The only tryptophan in this sequence from the Gag protein of Phytophthora palmivora lies in a loop near the C-terminus, beyond a largely hydrophobic helical surface. Loop and helices together formed the site for a 94-residue minibinder. All structures and binding outcomes described here were computed, and none was measured.

Target sequence: MDRGEFPHLTDSQFVSVRKMVGIFGGDALRSLAAATPAEQVERIEAFGTYERGLIAHVQGLQTPWLR

Starting binder: SKTRLEQFIDKLDENESKYTPEIREKAERAKALLRKFAETGDPQDMFEAVSVMNELGIDMEKSGLLPLFKRIARLFLQAIRDIIAKPLFGIPPQ

Structure prediction before any mutation:
Amino acid sequence: MDRGEFPHLTDSQFVSVRKMVGIFGGDALRSLAAATPAEQVERIEAFGTYERGLIAHVQGLQTPWLR
Amino acid sequence: SKTRLEQFIDKLDENESKYTPEIREKAERAKALLRKFAETGDPQDMFEAVSVMNELGIDMEKSGLLPLFKRIARLFLQAIRDIIAKPLFGIPPQ
């Protein structure tokens, strides 16, 4: 995956793309690369919303999820 | 073939004989919220489902059911992954 494939994204947004590709695989990369820049940003923001919610509830040291 | 959501529901249902009333209530809420999230894709429905799962895990641990909770939590997270892949990419990962 090449940084240049996403010239309109910030570096922070590209970090999110790497996470998305790592979680969802190469089909996610192809789908994102084919989307418009505006759609790319929308999907990155949606992923961030899901990710933050999971982190807030699952990665707490006091939760049975991690024990 | 069963979806991960269906596997989650079945795993909870097949263990109902082990549940306190509090665990049963939370298991029903978790199933309902995950089904709703599968229909809506709305992050708020996911947040509520995750919150109930956390409460369920605490109650299951107190009742000696932590190994069961770990199995249902894995299925839950796999179902979440499958559910969000569709609105994000249109095609679920393999």

Initially, binder helix 3 lay along the target's Tyr50 to His57, while helix 4 ran from the target's Trp65 to its Phe24. Mutations were made only in the binder, and the starting design served as the current lead until a variant surpassed it.

The first trial put aspartate in place of Asn54, proline in place of Ile58 and leucine in place of Ile84, which greatly weakened the predicted association. No reliable complex emerged. Ile84 had rested against the target's Phe24 and Tyr50, whereas the other two residues had only grazed the target. Proline may have disturbed helix 3, but the effects could not be separated.

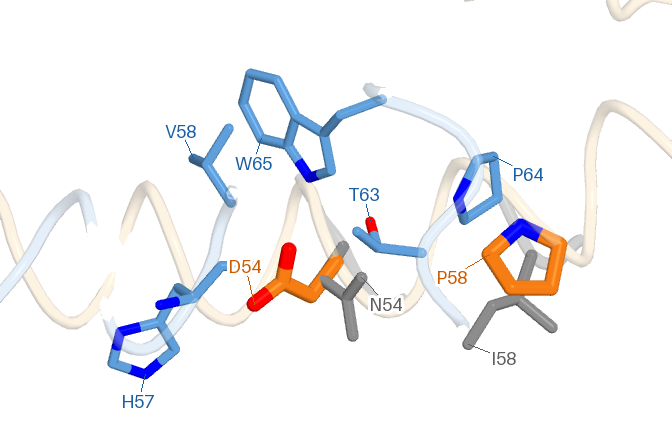
Aspartate in place of Asn54 and proline in place of Ile58, overlaid on the earlier pose near the target's His57, Pro64 and Trp65, with old side chains gray, new ones orange and target residues blue. These views use one predicted model apiece and draw its polar contacts as dashes; the description keeps to bonds found in a majority of the models.

Lysine in place of Asn54, with tyrosine in place of Phe69, seemed to hurt modelled binding. The lysine hydrogen-bonded to the target's His57, and the tyrosine's added hydroxyl allowed a bond to the target's Leu61 backbone. However, binder Glu61 lost its salt bridge to the target's Arg67, which may have offset these gains.

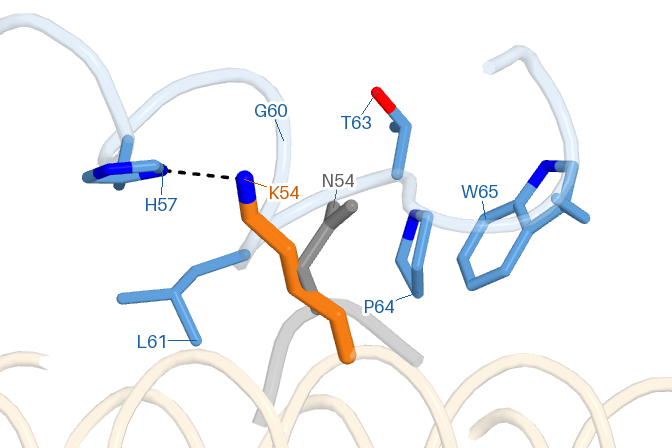
Lysine in place of Asn54, beside the target's His57, Gly60, Leu61 and Pro64.

The third trial examined glutamine in place of Met46, isoleucine in place of Phe76 and tyrosine in place of Ile84. The prediction was sharply reduced binding, without a trustworthy pose. The original residues had covered the target's Tyr50, Leu54, Trp65 and Phe24, so changes in polarity and shape probably disrupted several hydrophobic contacts at once.

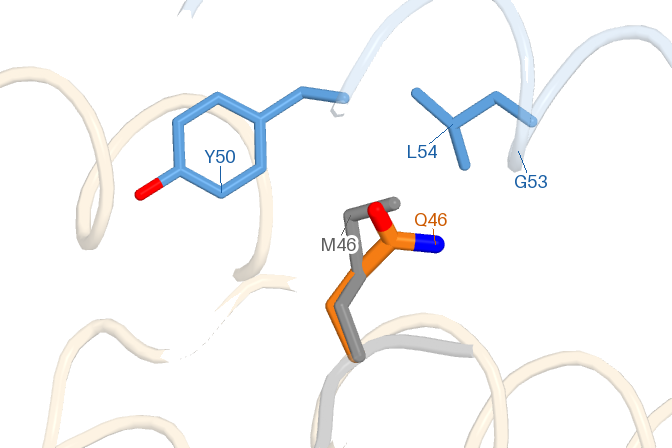
Glutamine in place of Met46, overlaid on the earlier pose beside the target's Tyr50 and Leu54.

With tyrosine in place of both Glu61 and Phe69, estimated affinity was close to that of the current lead, which was retained. Tyr61 exchanged the salt bridge for packing against the target's Trp65, and Tyr69 again bonded to the target's Leu61 backbone. Three other binder residues left Trp65, perhaps cancelling any benefit.

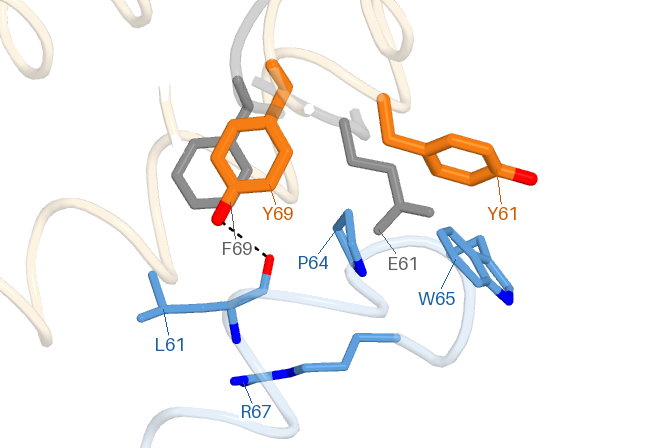
Tyrosine in place of Glu61 and Phe69, with the target's Leu61, Pro64, Trp65 and Arg67.

Next came aspartate in place of Glu14 and leucine in place of Val50. Computed binding was enhanced, and both mutations entered the current lead. Position 14 made no lasting contact in either form, so the leucine was the likelier cause. Valine had packed only against the target's His57, whereas the longer side chain also reached its Leu54 and Trp65.

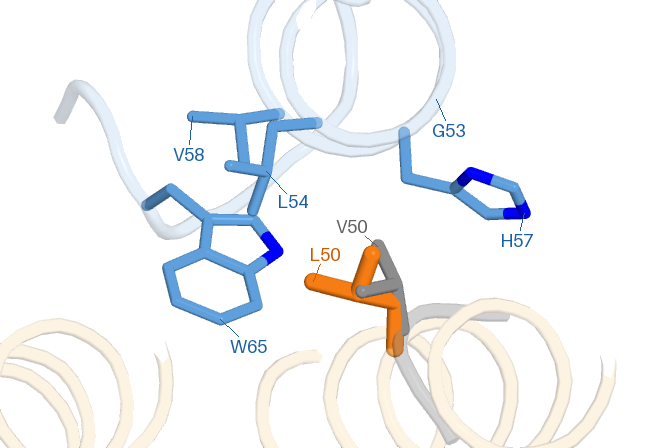
Leucine in place of Val50, among the target's Leu54, His57 and Trp65.

The model suggested that tyrosine in place of Phe69, isoleucine in place of Leu77 and leucine in place of Pro92 left affinity far lower than before. Tyr69 made no backbone hydrogen bond this time, and the β-branched Ile77 lost the packing that leucine had made against the target's Trp65. A new contact between Leu92 and the target's Asp27 apparently did not compensate.

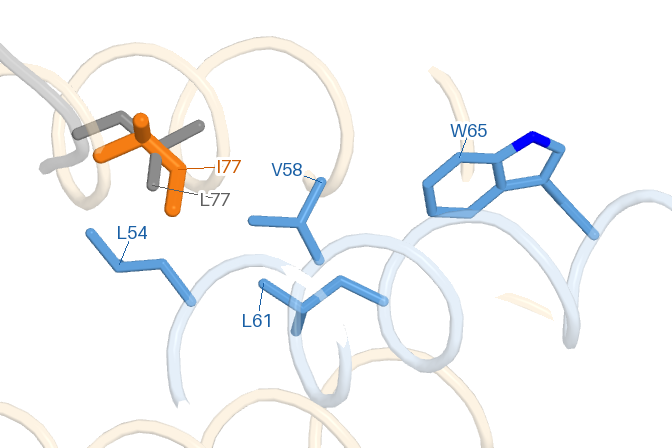
Isoleucine in place of Leu77, near the target's Leu61 and Trp65.

Relative to the current lead, lysine in place of Ile58 with tyrosine in place of Phe69 markedly weakened the predicted association. Neither new residue held on to the target, and binder positions 50, 53 and 54 all lost contact with its Trp65. The lysine may have been repelled by the target's Arg67, although no variant tested it alone.

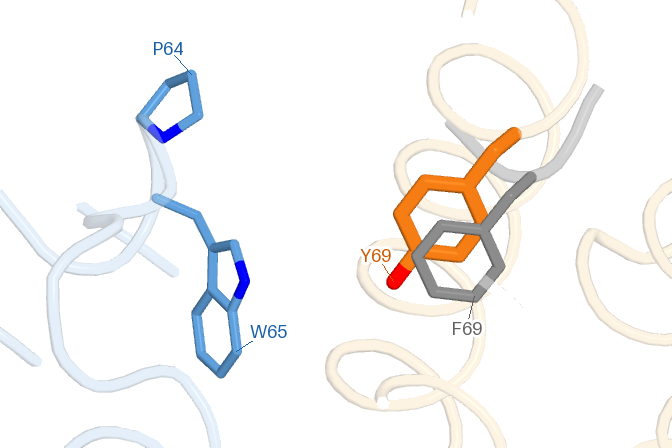
Tyrosine in place of Phe69, with the target's Pro64 and Trp65.

Leucine in place of Ile84 and glycine in place of Ala85 appeared very damaging in the model, which gave no dependable pose. Both original residues had packed against the target's Phe24. Glycine removed a methyl group there and may also have loosened helix 4.

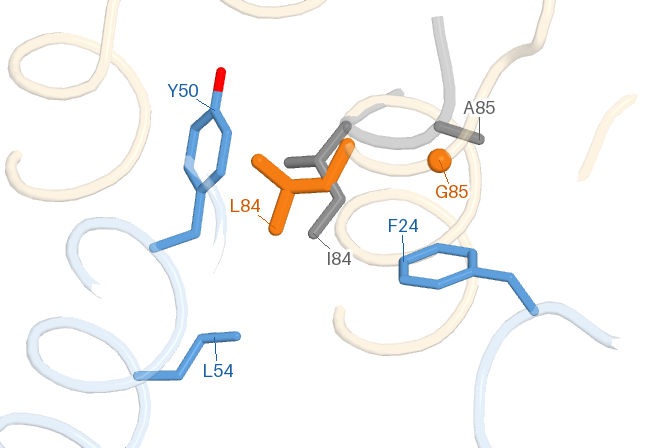
Leucine in place of Ile84 and glycine in place of Ala85, overlaid on the earlier pose near the target's Phe24 and Tyr50.

The ninth trial combined tyrosine in place of Phe69 with valine in place of both Ala73 and Pro87. The prediction was enhanced binding, and all three were carried forward. Tyr69 gave up the target's Trp65 but packed against its Leu61 and bonded to that residue's backbone. The valines scarcely touched the target, though replacing proline may have steadied helix 4, and binder Ile91 gained the target's Ala28. No single mutation could be credited.

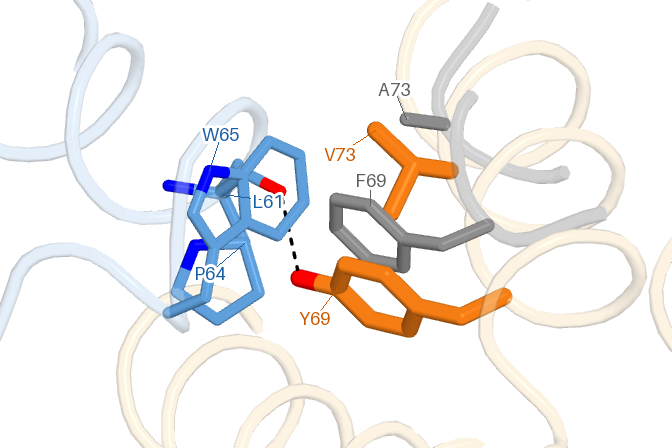
Tyrosine in place of Phe69 and valine in place of Ala73, with the target's Leu61, Pro64 and Trp65.

For leucine in place of Phe37 with glutamate in place of Met46, estimated affinity was far below that of the current lead. The smaller Leu37 no longer reached the target's Tyr50. Glu46 kept that contact but lost the target's Leu54, plausibly because a carboxylate is poorly suited to a hydrophobic surface.

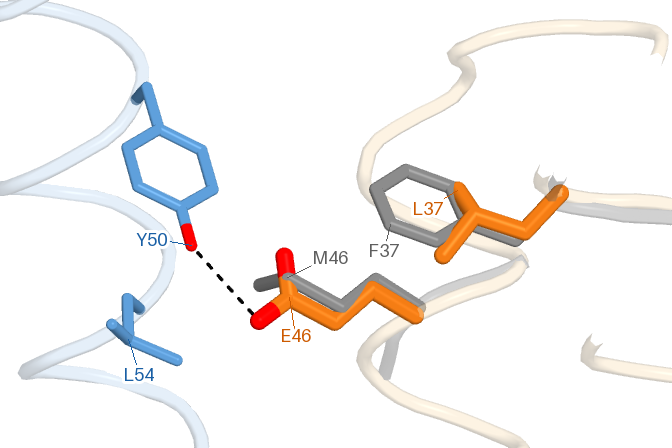
Leucine in place of Phe37 and glutamate in place of Met46, with the old binder overlaid on the new pose at the target's Tyr50 and Leu54.

Tyrosine in place of Phe76 and phenylalanine in place of Leu88 were examined together, and computed binding was greatly diminished. Tyr76 gained a hydrogen bond to the target's His57, and Phe88 added the target's Ala46 to its neighbours. Yet binder Met46 and Leu50 both left the target's Leu54, suggesting that the extra bulk displaced existing packing.

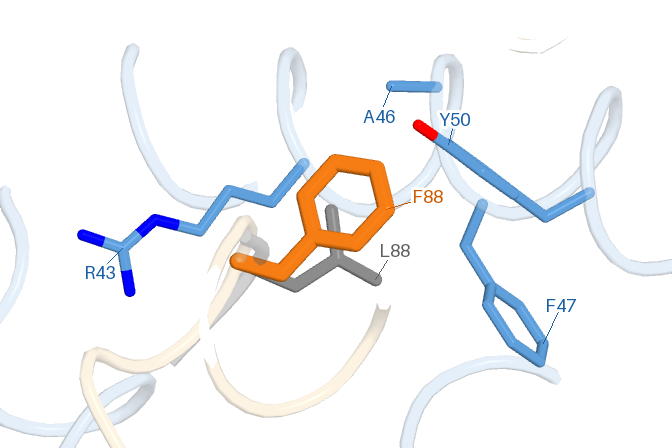
Phenylalanine in place of Leu88, among the target's Arg43, Ala46, Phe47 and Tyr50.

According to the model, tyrosine in place of Phe47, valine in place of Leu77 and methionine in place of Phe89 left affinity much lower. Tyr47 added a hydrogen bond to the target's Thr49 backbone, and Val77 still met its Val58. Met89, however, lost the target's Met20, Phe24 and Leu32, so an underfilled pocket was a likely contributor.

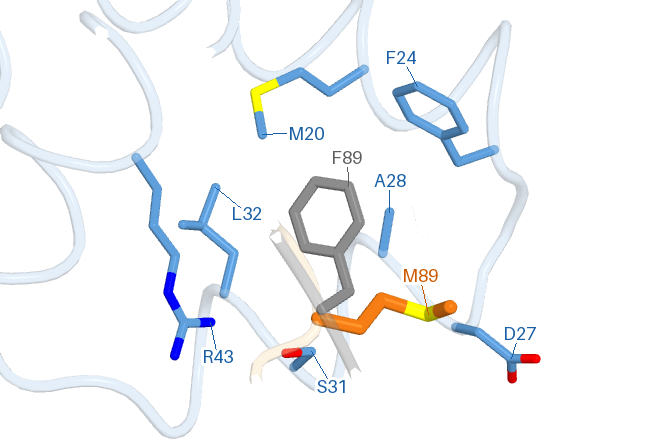
Methionine in place of Phe89, near the target's Met20, Phe24, Ala28, Ser31 and Leu32.

Tyrosine in place of Leu77, with leucine in place of both Ile84 and Phe89, weakened the predicted association. Both leucines preserved their predecessors' contacts, showing that Leu84 was compatible with a bound pose. Tyr77 traded packing against the target's Val58 for a hydrogen bond to its His57, and binder Ile80 left the target's Leu54. Lost hydrophobic contact may again have outweighed a polar gain.

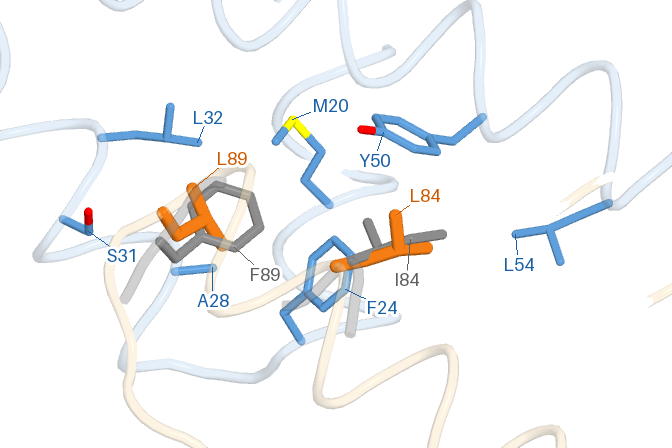
Leucine in place of Ile84 and Phe89, with the target's Met20, Phe24, Leu32 and Tyr50.

Leucine in place of Gly57, with glutamate in place of both Lys70 and Ile91, seemed to hurt modelled binding. Leu57 only brushed the target. Glu70 lost the target's Trp65, and Glu91 lost its Asp27 and Ala28, possibly through repulsion between the two carboxylates.

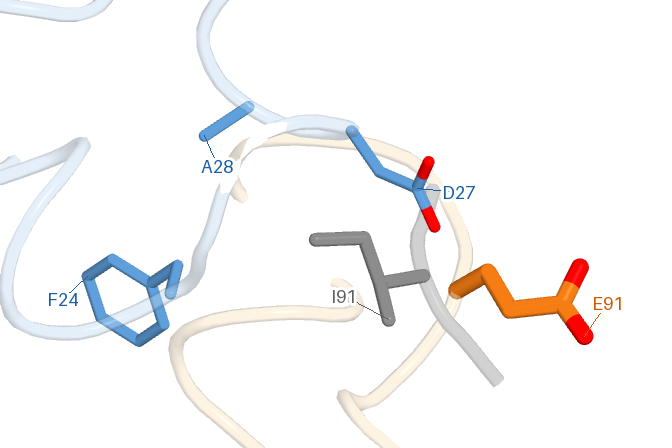
Glutamate in place of Ile91, near the target's Asp27 and Ala28.

The fifteenth trial paired leucine in place of Phe37 with histidine in place of Arg81, and the prediction was reduced binding. His81 kept the target's Phe24 and swapped packing against its Ile23 for a bond to that residue's backbone. Leu37 again fell short of the target's Tyr50, supporting the inference that a large ring suited this position.

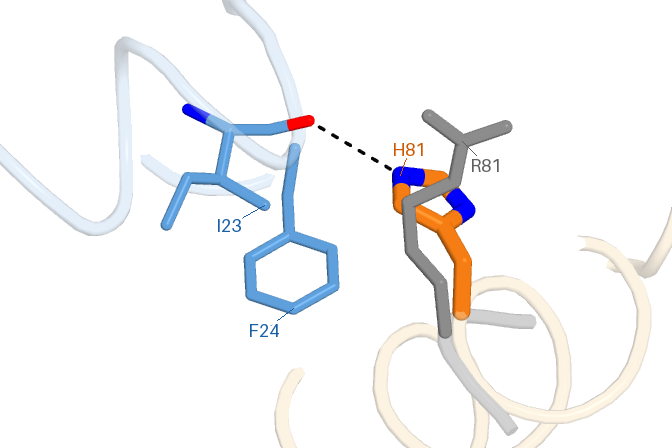
Histidine in place of Arg81, beside the target's Ile23 and Phe24.

With lysine in place of Asn54 and tyrosine in place of Glu61, estimated affinity exceeded that of the current lead, and both were kept. Glu61, by now without its salt bridge, had only skimmed the target's Trp65, whereas tyrosine packed against both that residue and Pro64. Binder Phe76 and Leu77 also settled against the target's Leu61. Lys54 gave up the asparagine's hydrogen bonds and touched only the target's Gly60, so the contacts did not explain any benefit from it. Each mutation had appeared earlier without a gain, suggesting that context mattered.

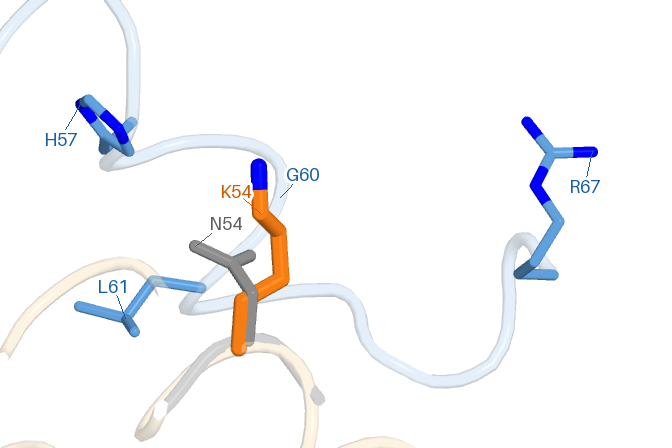
Lysine in place of Asn54, with the target's His57, Gly60, Leu61 and Arg67.

This variant was the best overall, with a confidently modelled interface and much stronger predicted binding than the starting design. It carried Asp14, Leu50, Lys54, Tyr61, Tyr69, Val73 and Val87.

Final binder: SKTRLEQFIDKLDDNESKYTPEIREKAERAKALLRKFAETGDPQDMFEALSVMKELGIDMYKSGLLPLYKRIVRLFLQAIRDIIAKVLFGIPPQ

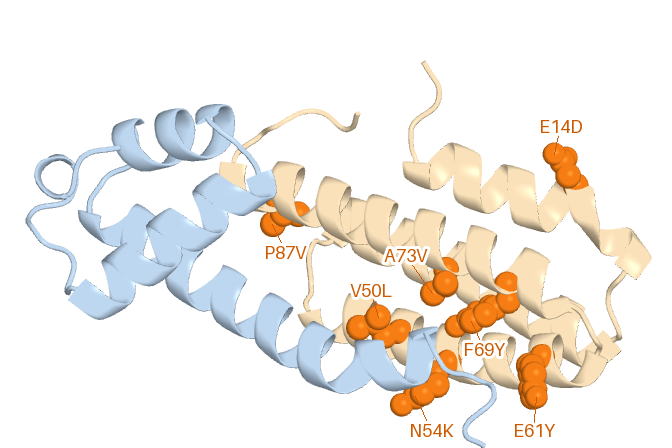
The final complex, with the target pale blue, the binder pale orange and side chains that differ from the start as orange spheres.

Because mutations were always tested in groups, the preferences at individual positions remained inferences. The predictions favored continuous hydrophobic coverage of the target's helices: binder Phe37 and Met46 against the target's Tyr50, Leu50 and Ile80 against its Leu54, and Ile84 and Ala85 against its Phe24. They favored binder Leu88 beside the target's Phe47, and Phe89 in the pocket lined by its Met20, Phe24 and Leu32. Toward the target's loop, they favored tyrosine at binder position 61 against Pro64 and Trp65, and at position 69 provided that it could bond to the Leu61 backbone. They disfavored acidic side chains at binder positions 46 and 91, smaller ones at 37, 85 and 89, proline within helix 3, and new hydrogen bonds gained at the expense of hydrophobic packing.